The target is a DUF4142 domain-containing protein from Longitalea, possibly just one domain of it.

Target sequence: MKKSFIGKLCVLVLVFFAACDKDDDKDNNLSKIDRNFITQASYANNAEIAAGAVAAAKGSDSAVRSYGAHMVTEHTTAQDELRNLASKWGIETPLTPDSMHIALVQRISTLQGLAFDTAYMKSQVMDHIVAIELFQQEATNGENRKLRAYANKYLPHVRMHKVRADSILARLQ

Starting nanobody binder, numbered sequentially along the chain: EVQLVESGGGLVQTGDSLRLSCAASGSLSGNYDVAWFRQAPGKQRELVARVILPFLRIYADFAKVRFTISRDTAKQTVYLQMSSLRPEDTAVYYCAVEDGGKFYWGQGTQVTVSS

Co-folded model of the target and the binder:
Amino acid sequence: MKKSFIGKLCVLVLVFFAACDKDDDKDNNLSKIDRNFITQASYANNAEIAAGAVAAAKGSDSAVRSYGAHMVTEHTTAQDELRNLASKWGIETPLTPDSMHIALVQRISTLQGLAFDTAYMKSQVMDHIVAIELFQQEATNGENRKLRAYANKYLPHVRMHKVRADSILARLQ
Amino acid sequence: EVQLVESGGGLVQTGDSLRLSCAASGSLSGNYDVAWFRQAPGKQRELVARVILPFLRIYADFAKVRFTISRDTAKQTVYLQMSSLRPEDTAVYYCAVEDGGKFYWGQGTQVTVSS
């Protein structure tokens, strides 16, 4: 006789509760790596959004404009998620790029044509090298489970952004 | 301390326009950053628009054709002009200011767009 294992698969319910409880408990623990990640990833997202908006508007090459528009879309989503996570801990995220990237956006905004496209794409390769390292550091060495999940979620996107930037830059040169 | 007060929300029809205002009731420095965010019921707060640099305005994809951010720095007031409103634009709209590392949020103004 079988059949008693049936509807008492409350195991599904228990697993669901246990997962939620674990995530909630870890949301309040932030290491130095986690706190640095929130700030630096916010600056990085804001920089990509600002530079991407300029490229979407004034890029000469259609792939450069499309890349810029994609940076605005994906990094806005990523920053909205990061800001909402940080708000649960009472942490405000920056609204702007860091000062070095504000200066970069100002400089490339004065360029035209191929000079703009090349300068923008070179900046994208460099910035995404830095971003890959930043996100990898959080994913590997962060303490907060939700921040590590965030970093792991976006690492493939950041790697693909770099691959695409490499490809476009190679064609422009 | 600086307080932000949003106004101009309300109930409107699909296709209507609204202008949201956000006024600061304290002194900000001459160099502050401004943004509009929105939050629909059950959803996370999302960027609508912000100003970076004197002339660089950043919009979320849903906003970049239909919405315009502007500001009057002398009045310490930020505006969001919304046109061609859709039911999907129904949300509480928040202004945000960052000034010298300090962050200020308004309490929000409800925008409801009926079909």

All structures and binding outcomes here are computer predictions, not measurements.

## Candidate 1

Problem: Binder Tyr59 (CDR2) grazes target Val72, and binder Phe103 (CDR3) rests on target Glu92, Thr93 and Pro94. Does Tyr59→Val + Phe103→Ser improve the fit?

Solution: No, predicted binding worsens sharply, with no reliable pose. Serine probably cannot cover that target loop as the ring does, though either substitution could be responsible.

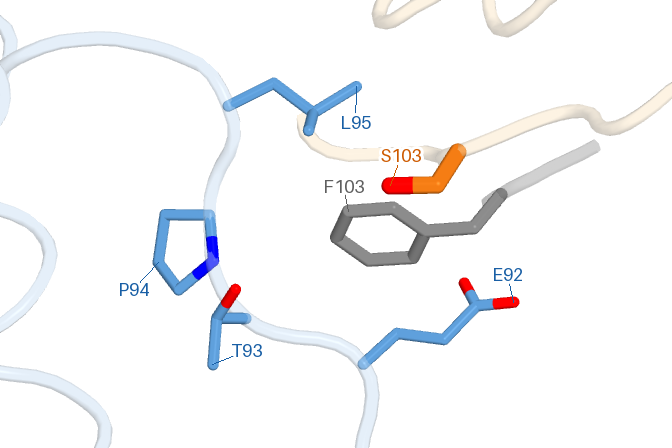
Phe103→Ser beside target Glu92 to Leu95, with the old side chain gray, the new one orange and the target blue. Dashes in these pictures mark polar contacts in a single prediction; a bond that most other predictions lack is treated as absent in the text.

## Candidate 2

Problem: In binder CDR2, Arg50 hydrogen-bonds to target Asn46 and the Leu95 backbone, while Leu53 meets target Gln106. Would Arg50→Tyr + Leu53→Pro bind any differently from the running best?

Solution: Yes, far more weakly in the prediction, which finds no convincing placement. Tyrosine is unlikely to reproduce arginine's bridge, and proline may distort the loop.

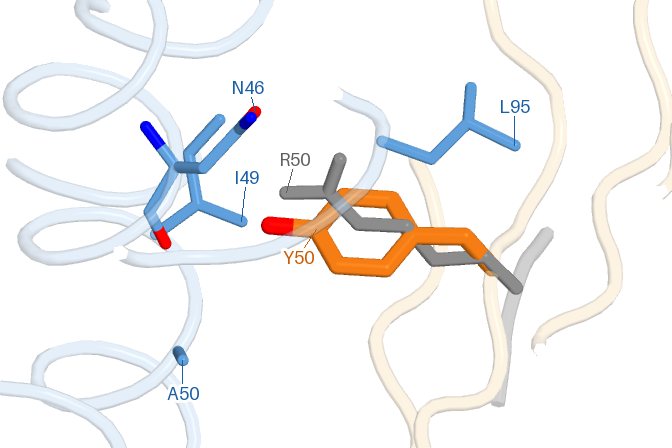
Arg50→Tyr near target Asn46, Ile49, Ala50 and Leu95.

## Candidate 3

Problem: In binder CDR3, Glu98 lies against target Leu95 and hydrogen-bonds to its backbone, while Phe103 covers target Glu92 to Pro94. Does Glu98→Lys + Phe103→Leu raise, lower or preserve binding?

Solution: It greatly lowers predicted binding, leaving the pose uncertain. The reversed charge, the missing ring or both may upset the grip on this loop.

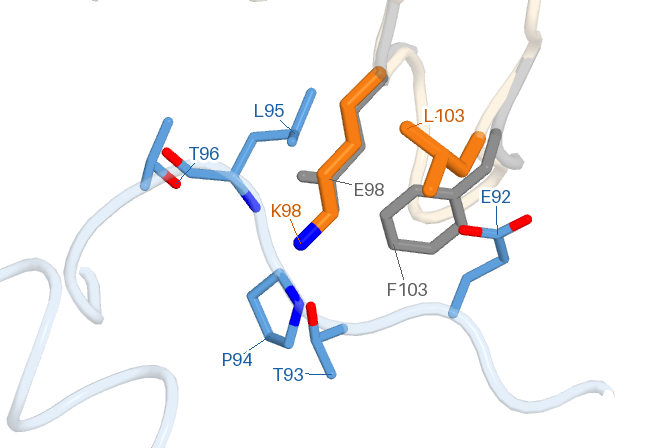
Glu98→Lys + Phe103→Leu beside target Glu92 to Thr96.

## Candidate 4

Problem: Binder Leu53 leans on Gln106 in a target helix. Is Leu53→Ile worth pursuing for binding?

Solution: No, it is predicted to bind far worse, without a dependable pose. The two residues are equal in size, so shape is the likely cause: isoleucine branches next to the backbone and may crowd the loop.

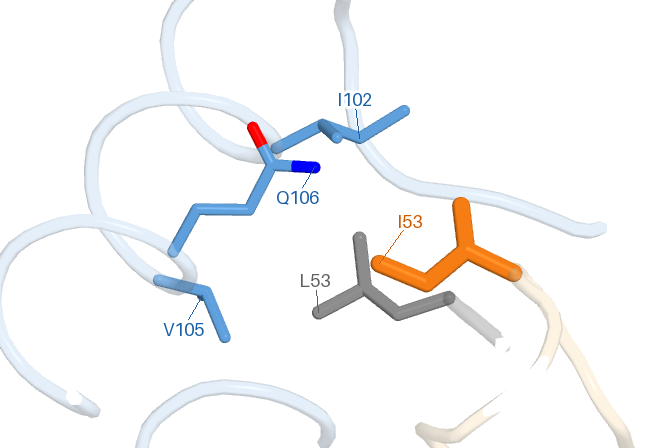
Leu53→Ile near target Ile102, Val105 and Gln106.

## Candidate 5

Problem: In binder CDR2, Leu56 sits on target Ala50 and Val54, and Tyr59 brushes target Val72. Is binding preserved, improved or reduced following Leu56→Tyr + Tyr59→Asp?

Solution: Predicted binding is greatly reduced, and no clear complex forms. Tyrosine may be too bulky for this small nonpolar patch, but the new charge at 59 could also matter.

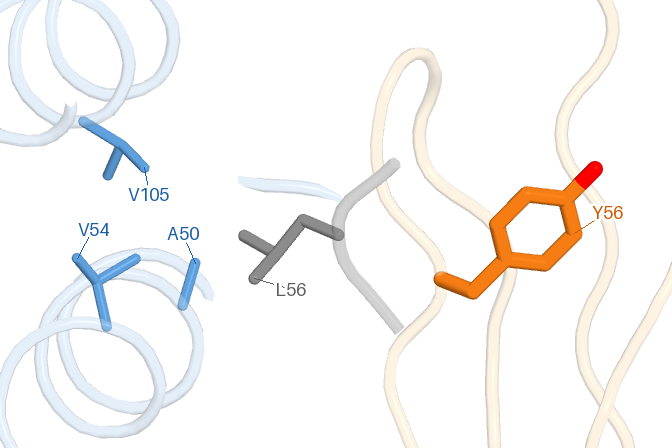
Leu56→Tyr near target Ala50, Val54 and Val105.

## Candidate 6

Problem: Binder Phe103 lies along target Glu92, Thr93 and Pro94. What is the binding outcome of Phe103→His?

Solution: A large predicted reduction, with no trustworthy pose. Histidine keeps a flat ring but is smaller and more polar, suggesting that the site needs phenylalanine's broad hydrophobic face.

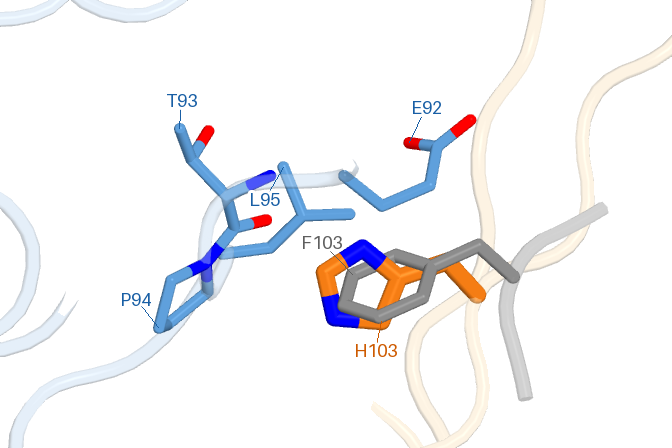
Phe103→His beside target Glu92 to Leu95.

## Candidate 7

Problem: Binder Glu98 touches target Leu95 and hydrogen-bonds to its backbone. Does Glu98→Gln improve complementarity?

Solution: Yes, predicted binding improves, and this becomes the running best. Gln98 keeps both interactions. A neutral amide of the same length plausibly avoids the cost of burying a charge against leucine.

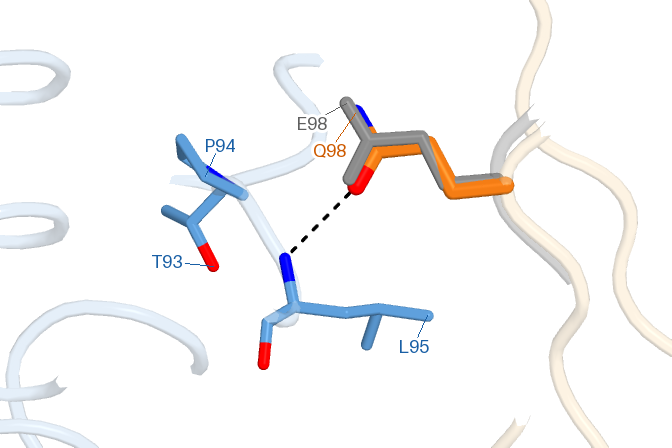
Glu98→Gln beside target Thr93, Pro94 and Leu95.

## Candidate 8

Problem: Binder Ser29 and Gly30, in CDR1, make no lasting contact with the target. Would Ser29→Phe + Gly30→Ser change binding?

Solution: Yes, modelled binding is far weaker, and the binder finds no secure position. Direct contacts do not explain this; the shape of CDR1 may change.

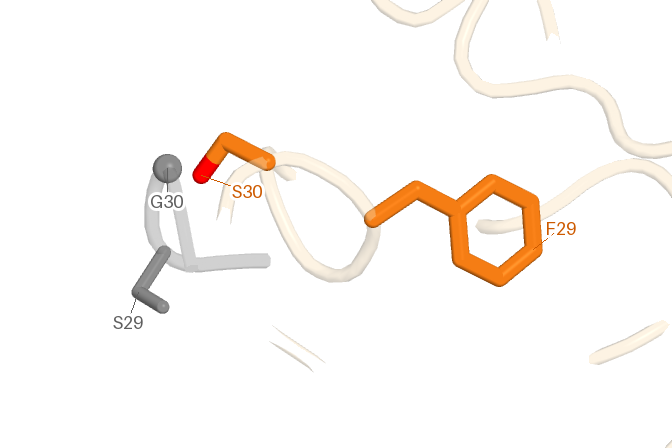
Ser29→Phe + Gly30→Ser, with no target residue near enough to draw.

## Candidate 9

Problem: Binder Ser29 has no regular partner on the target. Does Ser29→Phe alone raise, lower or preserve binding?

Solution: It lowers predicted binding sharply, again without a reliable pose. This substitution is therefore enough to account for the previous result, perhaps because a bulky ring rearranges CDR1.

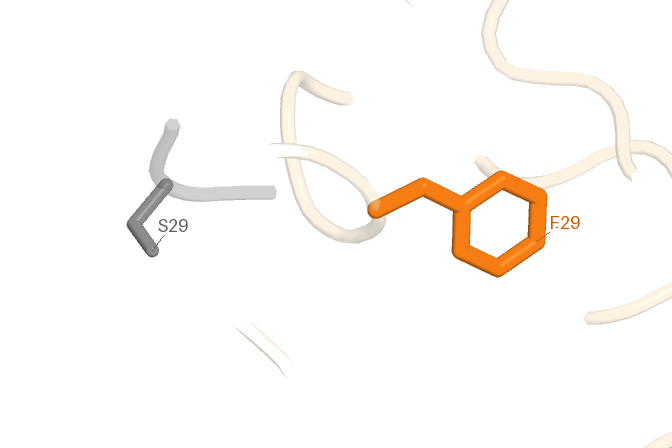
Ser29→Phe, with no target residue within drawing range.

## Candidate 10

Problem: Binder Asp33 (CDR1) contacts target Leu95 and Thr96, and binder Leu56 contacts target Ala50 and Val54. Is Asp33→Asn + Leu56→Val worth pursuing?

Solution: Not for binding, which is predicted to be about the same, so the running best stays. Asn33 keeps only target Thr96, Val56 keeps only target Ala50, and binder Arg45 loses a backbone hydrogen bond to target Asn84. These contacts may be dispensable, or removing the charge may offset their loss.

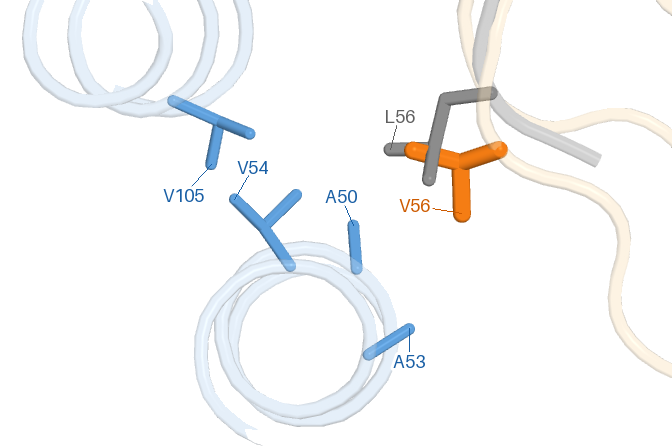
Leu56→Val near target Ala50, Ala53, Val54 and Val105.

## Candidate 11

Problem: Binder Leu56 rests on target Ala50 and Val54, and binder Phe103 now meets target Glu92 and Leu95. Is binding preserved, improved or reduced following Leu56→Tyr + Phe103→His?

Solution: It is greatly reduced in the prediction, with no settled pose. His103 was already damaging alone, so this says little about Tyr56.

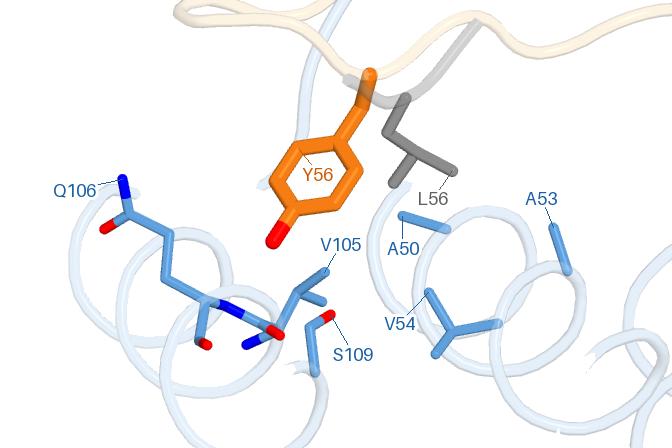
Leu56→Tyr near target Ala50, Ala53, Val54 and Val105.

## Candidate 12

Problem: Binder Ile58 (CDR2) presses on target Ile49, while binder Gly100 (CDR3) has no steady contact. What is the binding outcome of Ile58→Leu + Gly100→Asn?

Solution: A large predicted improvement, and both substitutions join the running best. Leu58 lightly touches target Ile49, Ala50 and Ala53, Asn100 makes no lasting contact, and binder Arg45 loses its backbone hydrogen bond to target Asn84. These changes do not readily explain the gain. Leucine may sit more easily along the helix, or asparagine may steady CDR3.

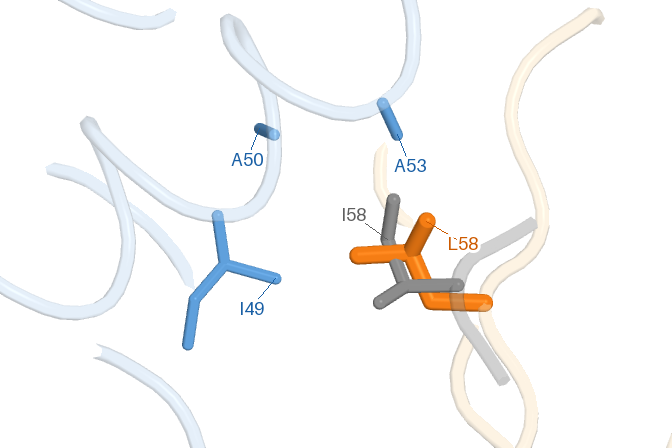
Ile58→Leu near target Ile49, Ala50 and Ala53.

## Candidate 13

Problem: Binder Val34 (CDR1) skims target Leu95, and binder Phe103 lies on target Glu92 and Leu95. Does Val34→Pro + Phe103→Gln improve the fit?

Solution: No, predicted binding worsens greatly, and the pose is unresolved. Glutamine gives up the hydrophobic ring, and proline may disrupt the binder's backbone; either could suffice.

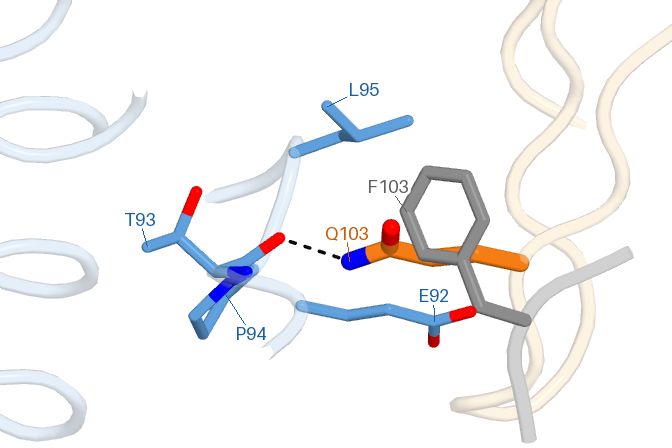
Phe103→Gln beside target Glu92 to Leu95.

## Candidate 14

Problem: Binder Val51 (CDR2) just reaches target Thr96, and binder Phe103 contacts target Glu92 and Leu95. Would Val51→Ile + Phe103→Gln bind any differently?

Solution: Yes, far more weakly in the model, with no credible placement. Gln103 is shared with the previous candidate, making it the likelier cause, though it is not tested alone.

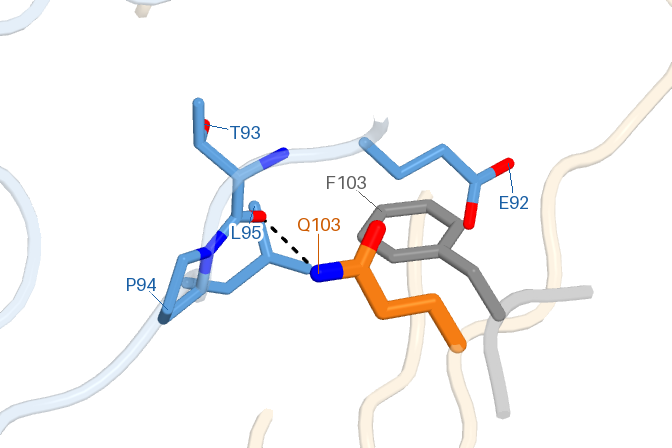
Phe103→Gln near target Glu92, Thr93, Pro94 and Leu95.

## Candidate 15

Problem: Binder Val34 grazes target Leu95, and binder Arg50 hydrogen-bonds to target Asn46 and the Leu95 backbone. Does Val34→Met + Arg50→Trp raise, lower or preserve binding?

Solution: It lowers predicted binding, and the binder takes a different pose. Trp50 lands on target Lys122, Ser123 and Met126, while Met34 has no steady partner. Losing arginine's two hydrogen bonds probably loosens the original orientation, although Met34 may contribute.

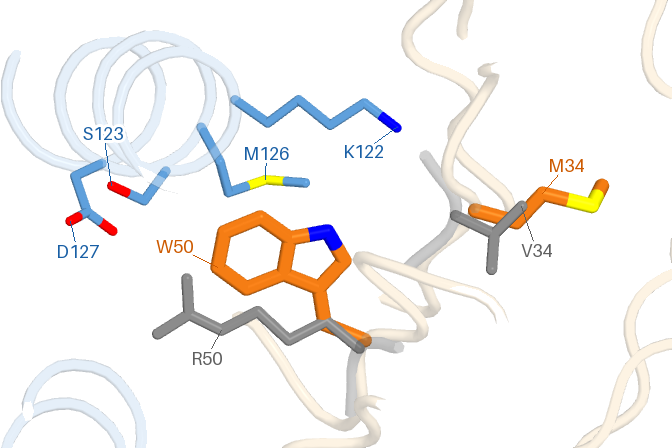
Val34→Met + Arg50→Trp with target Lys122, Ser123, Met126 and Asp127.

## Candidate 16

Problem: Binder Val51 brushes target Thr96, and binder Phe103 covers target Glu92 and Leu95. Is Val51→Ser + Phe103→His worth pursuing?

Solution: No, it is predicted to bind far worse, lacking a dependable pose. This matches the other His103 candidates and leaves the effect of Ser51 unknown.

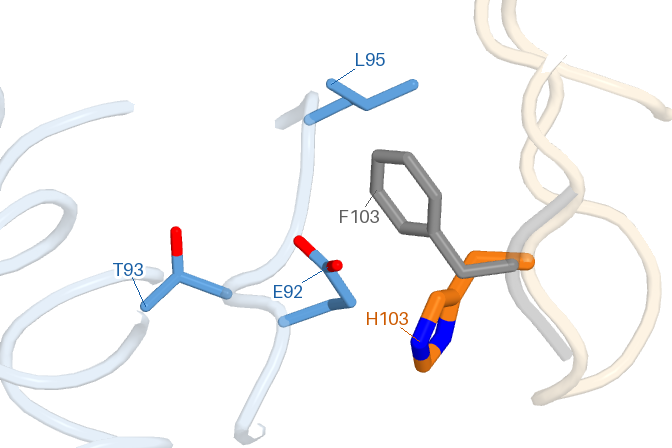
Phe103→His beside target Glu92, Thr93 and Leu95.

## Candidate 17

Problem: Binder Leu58 lightly contacts target Ile49, Ala50 and Ala53, and binder Ala96 (CDR3) skims target Leu95. Is binding preserved, improved or reduced following Leu58→Ile + Ala96→Ser?

Solution: Predicted binding is greatly reduced. Ile58 settles on target Ile49, and Ser96 still skims target Leu95. The binder's framework gains backbone hydrogen bonds to target Asp80 and Asn84, but binder Glu46 nears the like-charged Asp80. Binder Asp33 loses its hydrogen bond to target Thr96, and binder Leu53 and Phe103 leave target Val105 and Leu95, respectively. Together with candidate 12, this suggests that Leu58 seats the binder better, though Ser96 may share the blame.

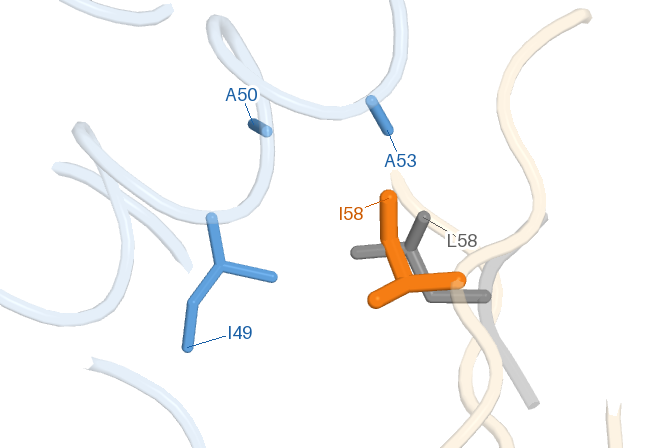
Leu58→Ile near target Ile49, Ala50 and Ala53.

## Candidate 18

Problem: Binder Asp33 contacts target Leu95 and Thr96, hydrogen-bonding to the latter, and binder Leu53 meets target Val105 and Gln106. What is the binding outcome of Asp33→Lys + Leu53→Met?

Solution: A predicted improvement, and both substitutions are kept. Lys33 lies along the same two residues without the hydrogen bond, and Met53 reaches target Ala50, Ile102 and Val105. Binder Ile52 shifts from target Thr96 and Pro97 to Asn46, Ile49 and Ala50, while binder Phe55 leaves target Ser109. Flexible, unbranched methionine may fit between the helices as isoleucine could not, but neither substitution can be credited alone.

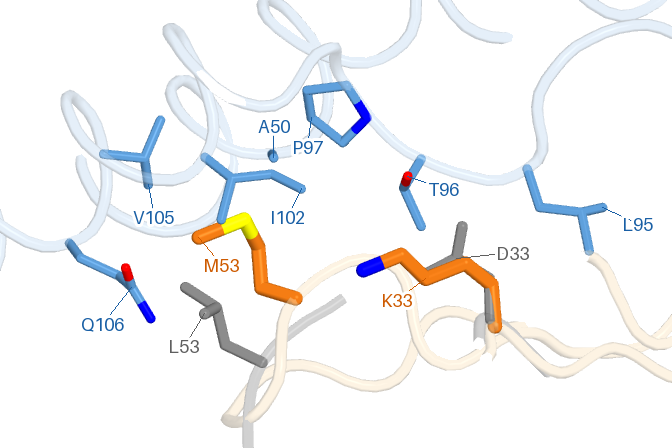
Asp33→Lys + Leu53→Met near target Ala50, Leu95, Thr96, Ile102 and Val105.

## The best design and what the target wants

Candidate 18 is the overall best, carrying Asp33→Lys + Leu53→Met + Ile58→Leu + Glu98→Gln + Gly100→Asn. It is predicted to bind far better than the start, with a confidently modelled interface.

Final sequence: EVQLVESGGGLVQTGDSLRLSCAASGSLSGNYKVAWFRQAPGKQRELVARVIMPFLRLYADFAKVRFTISRDTAKQTVYLQMSSLRPEDTAVYYCAVQDNGKFYWGQGTQVTVSS

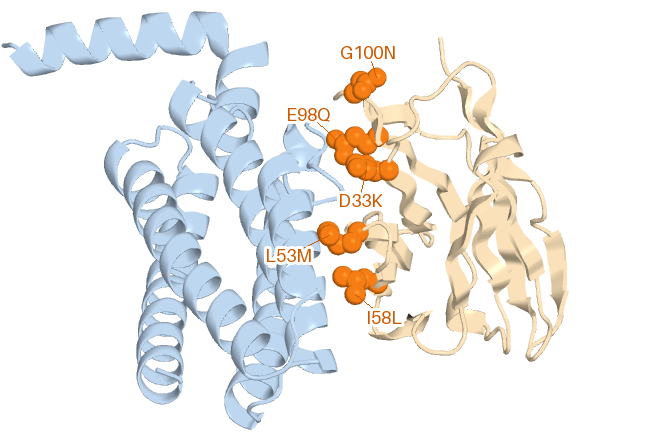
The final complex, with the target pale blue, the binder pale orange and side chains that differ from the start as orange spheres.

The predictions favor a close grip on the target loop from Glu92 to Thr96. Binder Lys33, Ala35, Phe37, Gln98 and Phe103 surround target Leu95, while binder Trp105 hydrogen-bonds to target Glu92. Position 103 appears to need its hydrophobic ring, position 98 prefers a neutral amide to an acid, and position 50 favors arginine, bridging target Asn46 and the Leu95 backbone.

On the target helices bearing Ile49, Ala50, Val54, Ile102 and Val105, the predictions favor nonpolar CDR2 side chains: Ile52, Met53, Phe55, Leu56 and Leu58. They argue against isoleucine at binder position 53, histidine at 103 and phenylalanine at 29, each damaging alone. Aromatics at 50, tyrosine at 56, prolines at 34 or 53 and a return to isoleucine at 58 also look unfavorable, though that evidence comes only from paired substitutions.